The target, an unannotated bacterial protein or one domain of it: MSELDITVKDVSGAQRQEVTVPGNAAALKIIAALVNQMNLPVNSPDNTPMSYKFHHEETGRQIKDEMTLLEAGVSNGDSLRLVPEIVAG

The starting binder, a nanobody numbered sequentially rather than by an antibody scheme: QVQLVESGGGSVQAGGSLRLSCAASGTSYLIFAFGWFRQAPGKEREGVAALTIFDGNTYYADSVKGRFTVSLDNAKNTVYLQMNSLKPEDTALYYCAAWTWEGDNPLDRDEPTYWGQGTQVTVSA

Co-folded model of the target and the binder:
Amino acid sequence: MSELDITVKDVSGAQRQEVTVPGNAAALKIIAALVNQMNLPVNSPDNTPMSYKFHHEETGRQIKDEMTLLEAGVSNGDSLRLVPEIVAG
Amino acid sequence: QVQLVESGGGSVQAGGSLRLSCAASGTSYLIFAFGWFRQAPGKEREGVAALTIFDGNTYYADSVKGRFTVSLDNAKNTVYLQMNSLKPEDTALYYCAAWTWEGDNPLDRDEPTYWGQGTQVTVSA
Repeated sequence: MSELDITVKDVSGAQRQEVTVPGNAAALKIIAALVNQMNLPVNSPDNTPMSYKFHHEETGRQIKDEMTLLEAGVSNGDSLRLVPEIVAG
Repeated sequence: QVQLVESGGGSVQAGGSLRLSCAASGTSYLIFAFGWFRQAPGKEREGVAALTIFDGNTYYADSVKGRFTVSLDNAKNTVYLQMNSLKPEDTALYYCAAWTWEGDNPLDRDEPTYWGQGTQVTVSA
């Protein structure tokens, strides 16, 4: 099993957490676990649902939900930013 | 390291209720599922209830369906097991468990990554 040590930041960079994650899990599942563990909001202030996307700081790319972090080229020590998006119905 | 600390065990009459708590701490690994297992003296440890974080799905052993409810309070990083309509055969040491990898029904998986110390539940007739 390939584990990755990464730094996860919220959109502002004010919250950050160093975690070890399985590199072969889909980004969507890692994001869901992080949203829970970091207690991030899942609704906008007007009660519209939000989703989070990974932004890979080292490549400047957003990681697709279905990709694993290893497939996306994430390496140990890399930083991922959780960027909220409003879910359109 | 993830640490799991159970509380809420005790003695209760048959038909009564107890709520177990499991506080998770430590930040080095991401948790994908929580579960509860139990072991009576001289018996194998068995899965009781579990919850997967991705979809919020819950899973139960047949022997506890309709009586037990597993839940998560993410603000406190605490997993609960609400046990209603308790029977003497529910008497066991109850363990909290966590998985640091994703999968289907956690009760069908072989190995949790972390275990708590256990909390005793005793149900008298």

The site on the target pairs a strand, Gln17 to Pro22, with a helix face, Leu28 to Gln37, and takes in the nearby N-terminus. The nanobody meets it with all three binding loops, CDR1 to CDR3. Residues below are the binder's unless marked as the target's. Every structure and binding effect here is inferred by computation, not measured.

## Round 1: Positions 28, 32, 102

Ser28 hydrogen-bonds to target Thr20, Phe32 covers target Pro22, Lys29, Ile30 and Ala33, and Glu102 forms a salt bridge with target Lys29. What happens with glycine, leucine and aspartate in their respective places?

Computed binding goes up, and this design becomes the reference, the running best on which later mutations are made. Gly28 keeps the backbone pairing, Leu32 retains only target Pro22, and Asp102 holds the bridge while adding target Ala25. Smaller side chains may seat the loops better, though none can be credited alone.

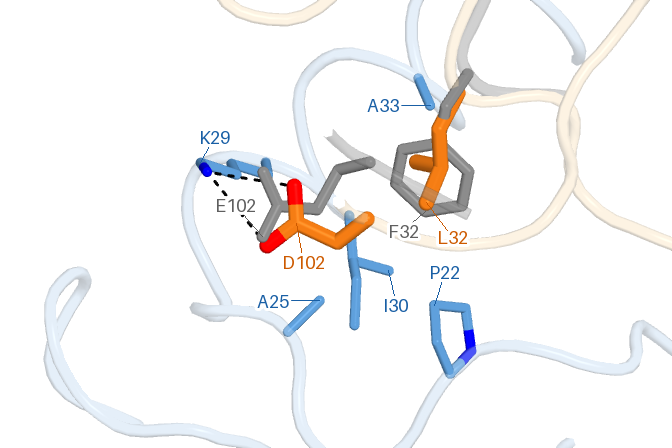
Leucine in place of Phe32 and aspartate in place of Glu102 near target Pro22, Ala25 and Lys29, with old side chains gray, new ones orange and the target blue. These views use one predicted model apiece and draw its polar contacts as dashes; some don't hold up in repeat predictions, and the text doesn't count them.

## Round 2: Positions 29, 31, 102

Tyr29 rests on target Thr20 and, like Ile31, makes a backbone hydrogen bond to target Gln37. What about leucine in place of Tyr29, methionine in place of Ile31 and glutamate in place of the bridging Asp102?

The variant scores far below the reference and cannot be placed reliably. Glutamate made the bridge originally, so suspicion falls more on the CDR1 mutations.

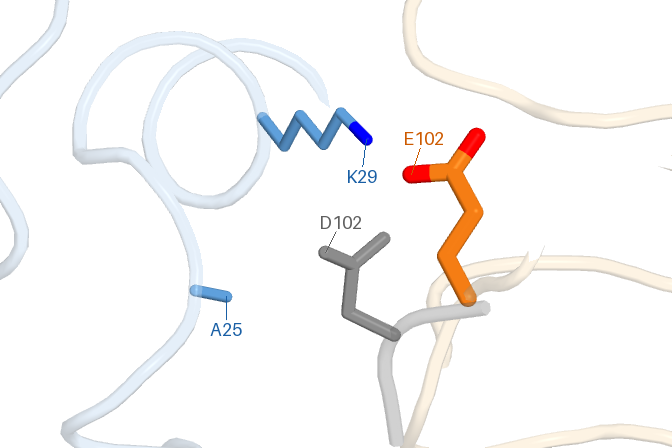
Glutamate in place of Asp102 beside target Ala25 and Lys29.

## Round 3: Positions 30, 31, 54

Leu30 nestles among target Val21, Ile30, Ala33, Leu34 and Gln37, Ile31 bonds to that glutamine, and Phe54 lies against target Leu28, Lys29 and Ala32. How do phenylalanine, valine and leucine fare in their places?

Computed binding drops sharply, leaving no dependable pose. A ring may be too bulky for Leu30's niche between strand and helix.

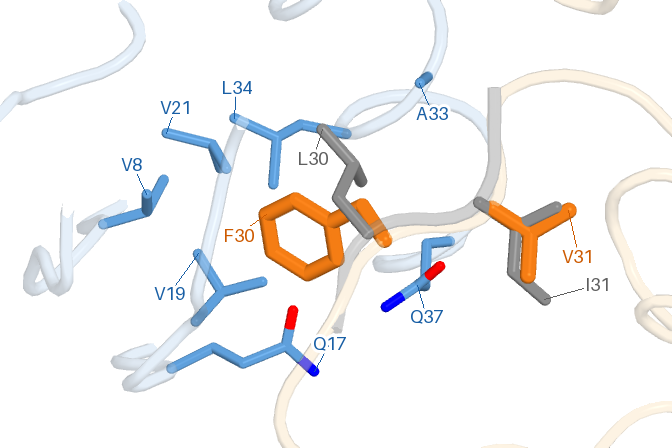
Phenylalanine in place of Leu30 and valine in place of Ile31, overlaid on the earlier pose near target Val21, Leu34 and Gln37.

## Round 4: Positions 30, 31, 32

What if phenylalanine in place of Leu30 comes with tyrosine in place of Ile31 and asparagine in place of Leu32, which leans on target Pro22?

This design comes out far behind, its position uncertain. Crowding the niche and putting an amide against nonpolar proline could both contribute.

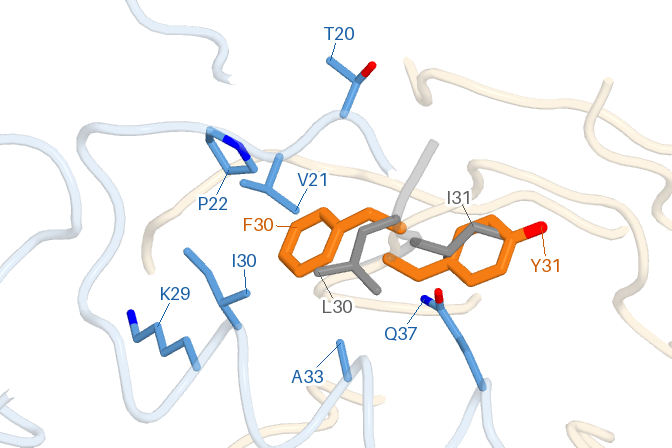
Phenylalanine in place of Leu30 and tyrosine in place of Ile31 near target Val21, Ala33 and Gln37.

## Round 5: The same stretch

Against that same surface, how about asparagine in place of Leu30, leucine in place of Ile31 and isoleucine in place of Leu32?

The nanobody is predicted to bind much more weakly, with no clear placement. Asparagine is roughly leucine's size, but burying its polar amide is probably costly.

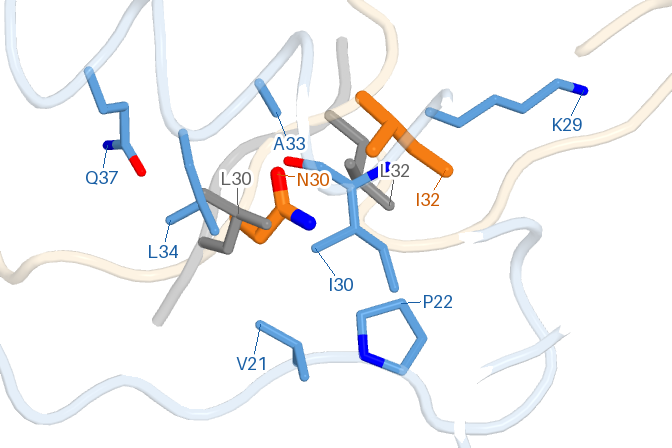
Asparagine in place of Leu30 and isoleucine in place of Leu32 near target Val21, Pro22 and Leu34.

## Round 6: Positions 54, 100, 102

Phe54 sits on the target helix, Thr100 grazes target Pro22, and Asp102 pairs with target Lys29. What do tyrosine, isoleucine and glutamine do in their places?

They score far below the reference. Ile100 gains target Met1, but Tyr54 loses target Leu28, Gln102 only brushes the lysine, and hydrogen bonds to target Asn36 and Gln37 disappear. Losing the charge pair likely explains part of the fall.

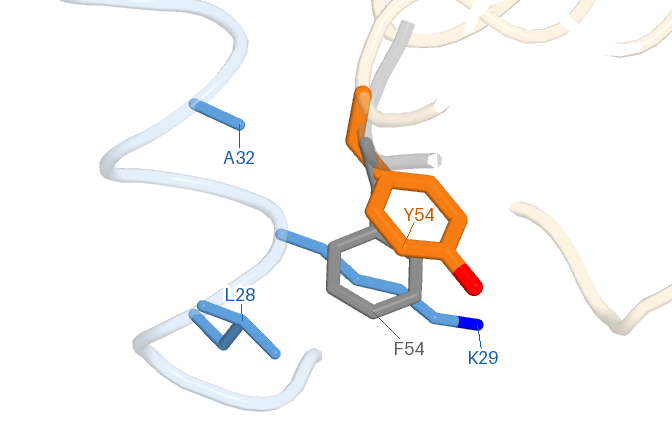
Tyrosine in place of Phe54 beside target Leu28, Lys29 and Ala32.

## Round 7: Positions 29, 53, 54

Tyr29 meets target Thr20, Ile53 skims target Ala32, Ala33 and Asn36, and Phe54 rests on the same helix. What follows from leucine, glutamate and leucine in their places?

Computed binding goes down steeply, and no trustworthy complex emerges. Glutamate may lack a charged partner there, though both leucines also appeared in earlier losses.

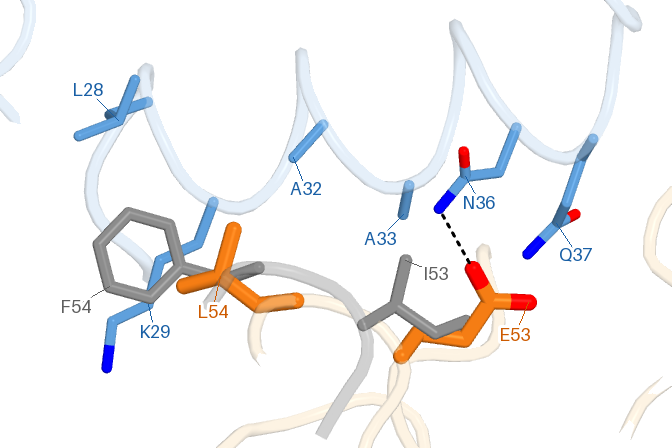
Leucine in place of Phe54 and glutamate in place of Ile53 near target Lys29, Ala32 and Asn36.

## Round 8: Positions 30, 32, 53

Leu30 also pairs its backbone with target Thr20, while Leu32 touches target Pro22 and Ile53 skirts the helix. How will proline, isoleucine and valine do in their places?

They come out far behind, without a settled pose. Proline has no backbone NH to donate and may distort the pairing.

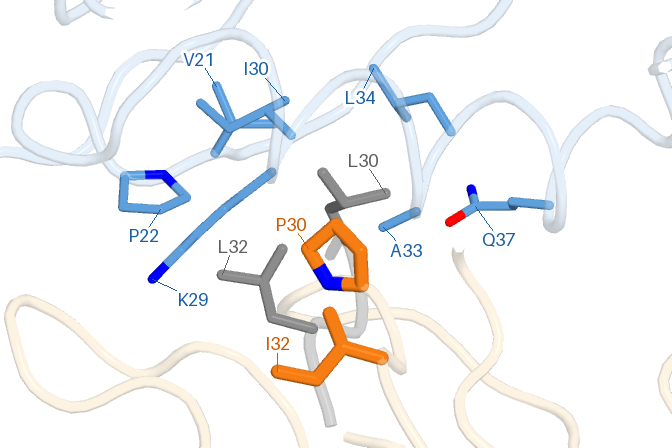
Proline in place of Leu30 and isoleucine in place of Leu32 near target Val21, Pro22 and Ala33.

## Round 9: Positions 29, 34, 99

Tyr29 engages target Thr20 and Gln37, whereas Phe34 and Trp99 make no lasting contact. What do serine, tyrosine and isoleucine bring in their places?

The design is predicted to bind more tightly and becomes the reference. Ser29 merely brushes the target, the other two stay clear, and Asn74 takes over Asn77's hydrogen bond to target Asn36. These contacts do not explain the gain.

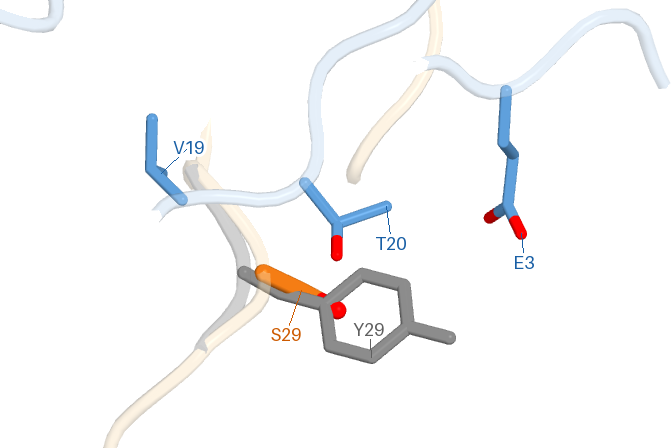
Serine in place of Tyr29 near target Glu3, Val19 and Thr20.

## Round 10: Positions 29, 30, 102

Ser29 grazes the target strand, Leu30 fills the niche and Asp102 holds the salt bridge. What would you expect from leucine, valine and isoleucine in their places?

The result scores far below the reference, with its placement unresolved. Isoleucine cannot form the bridge, and valine may underfill the niche.

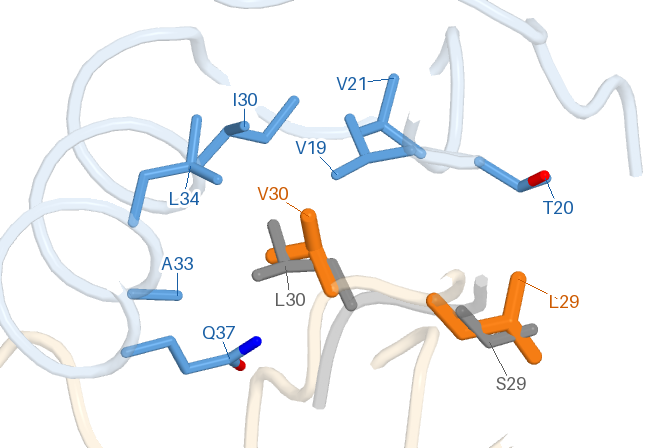
Valine in place of Leu30 and leucine in place of Ser29 near target Thr20, Val21 and Leu34.

## Round 11: Positions 31, 52, 103

Ile31 now lightly touches target Ala33 and Gln37, while Thr52 and Gly103 lack steady partners on the target. How do proline, valine and threonine fare in their places?

They come out ahead, and all three enter the reference. Pro31 keeps the light touches, Asn77 takes back its bond from Asn74, and packing on target Asn36 by Ile53 and on target Ala25 by Asp102 lapses. Contacts give no clear reason, though proline may steady the loop.

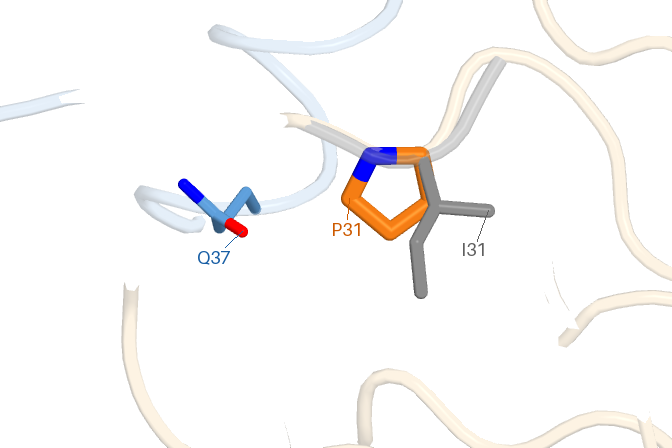
Proline in place of Ile31 beside target Gln37.

## Round 12: Positions 31, 54, 100

Pro31 skims the target helix, Phe54 presses on target Leu28 and Lys29, and Thr100 grazes target Pro22. What about phenylalanine, tryptophan and serine in their places?

Computed binding goes down. Each keeps its predecessor's contacts, while target Asn36 regains Ile53 and loses its bond with Asn77. That bond or proline's rigidity might account for the difference.

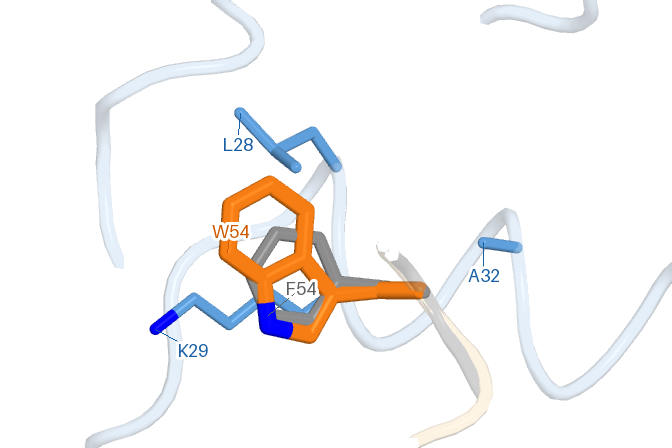
Tryptophan in place of Phe54 beside target Leu28, Lys29 and Ala32.

## Round 13: Positions 28, 32, 101

Gly28 pairs with target Thr20, Leu32 meets target Pro22, and Trp101 lies on target Met1. What happens with alanine, phenylalanine and phenylalanine in their places?

Predicted binding is much weaker, and the pose is in doubt. The starting design accommodated both Phe32 and a side chain at 28, so the cause is unclear; the remodelled loop may be less forgiving.

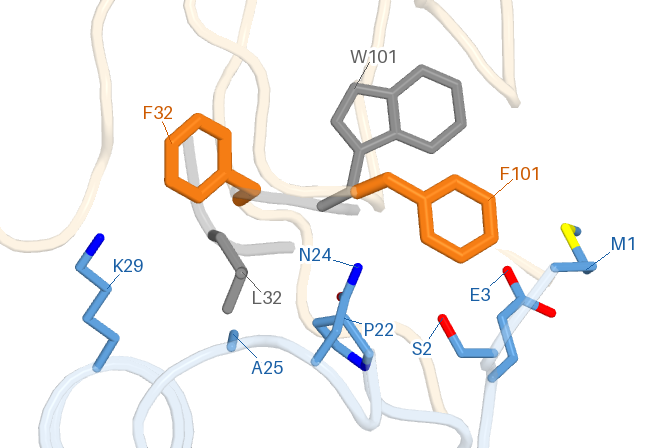
Phenylalanine in place of both Trp101 and Leu32 near target Met1, Pro22 and Lys29.

## Round 14: Positions 28, 30, 32

Gly28, Leu30 and Leu32 track the target strand from Val19 to Pro22. How do leucine, valine and glutamine do in their places?

They fall far behind, yielding no reliable arrangement. Valine at 30 again accompanies a loss, perhaps because it lacks leucine's reach.

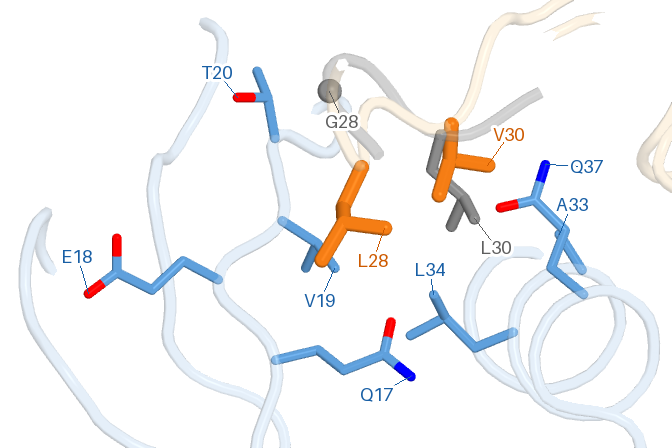
Valine in place of Leu30 and leucine in place of Gly28 near target Val19, Thr20 and Leu34.

## Round 15: Positions 30, 32, 102

Leu30 occupies the niche, Leu32 covers target Pro22, and Asp102 faces target Lys29. What of arginine, glycine and histidine in their places?

Computed binding plunges, and no convincing pose remains. Putting a charge among nonpolar residues while removing the lysine's acidic partner is a plausible cause.

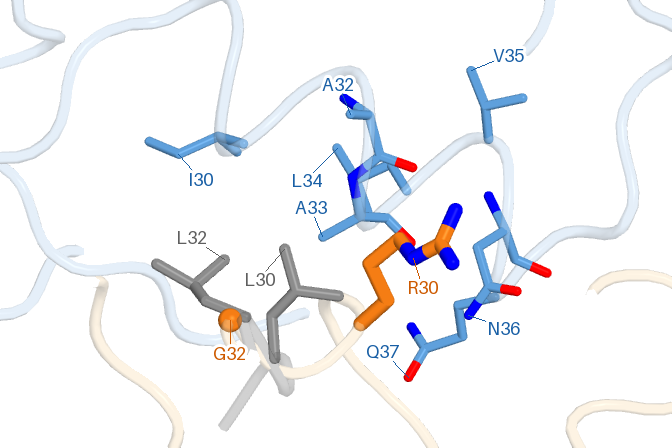
Arginine in place of Leu30 and glycine in place of Leu32, overlaid on the earlier pose near target Ala33, Leu34 and Gln37.

## Round 16: Positions 54, 57, 101

Phe54 contacts target Leu28 and Lys29, Asn57 has no steady contact, and Trp101 contacts target Met1. What do serine, lysine and glycine do in their places?

The variant scores about level with the reference, which stays. Ser54 keeps target Lys29, while Lys57 and Gly101 make no lasting contact. Leu30's backbone bond and Ile53's packing on target Ala33 go, but Ser29 bonds to target Gln37 and Asp102 regains target Ala25, possibly offsetting the losses.

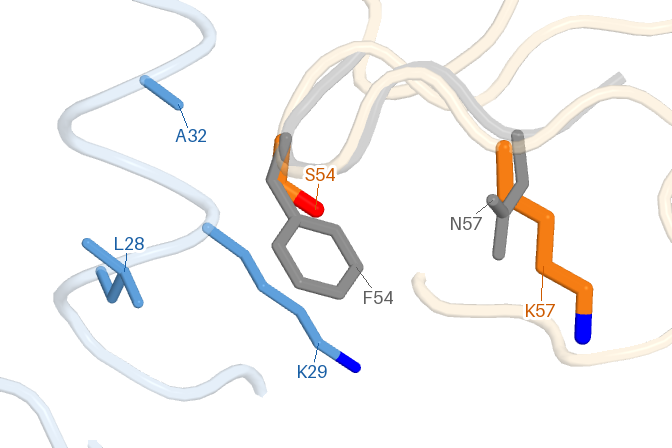
Serine in place of Phe54 and lysine in place of Asn57, with target Leu28, Lys29 and Ala32.

## Round 17: Positions 29, 100, 101

Ser29 brushes target Glu3 and Thr20, Thr100 grazes target Pro22, and Trp101 rests on target Met1. How do histidine, tryptophan and tyrosine fare in their places?

The design is predicted to bind far more weakly. His29 hydrogen-bonds to target Glu3, Trp100 spreads over target Met1, Glu3, Val21 and Pro22, and Tyr101 also reaches that proline, which Leu32 loses. The added bulk may displace CDR1, outweighing the new contacts.

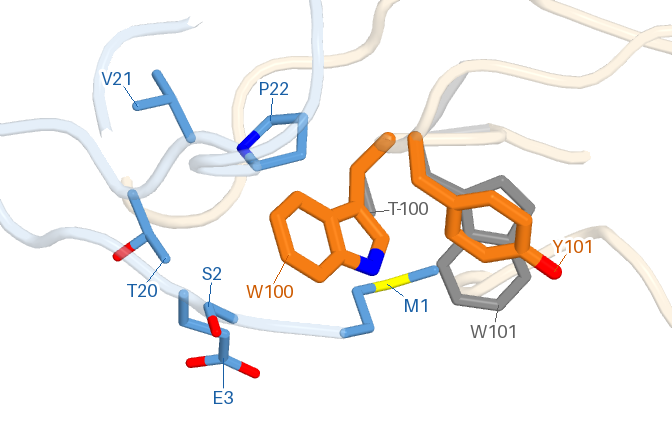
Tryptophan in place of Thr100 and tyrosine in place of Trp101 near target Met1, Glu3 and Pro22.

## What does this target want?

The best design combines rounds 1, 9 and 11, scores far above the start and has a confidently predicted interface: QVQLVESGGGSVQAGGSLRLSCAASGTGSLPLAYGWFRQAPGKEREGVAALVIFDGNTYYADSVKGRFTVSLDNAKNTVYLQMNSLKPEDTALYYCAAITWDTDNPLDRDEPTYWGQGTQVTVSA

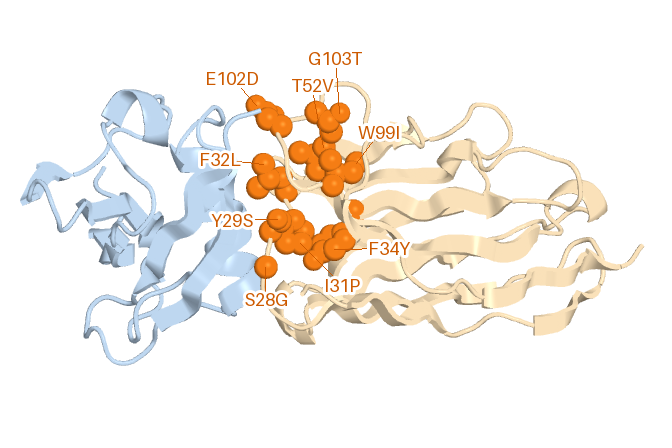
The whole final complex, target pale blue and binder pale orange, with side chains that differ from the start as orange spheres.

The predictions favor a CDR1 that pairs its backbone with target Thr20 through Gly28 and Leu30, sets Leu30 among target Val19, Val21, Ala33, Leu34 and Gln37, and rests Leu32 on target Pro22. Serine at 29 and proline at 31 suit that loop despite touching little. They also favor an acid at 102 for target Lys29. Ile53 adds contact with target Ala33, and framework Asn74 and Asn77 with target Asn36. The rings of Phe54 and Trp101 look more negotiable, since one variant lost both with little change.

The predictions disfavor larger, shorter or polar replacements for Leu30, loss of the negative charge at 102, leucine at 29 and extra bulk at 100. Because every mutation came with others, these are patterns across rounds rather than isolated effects.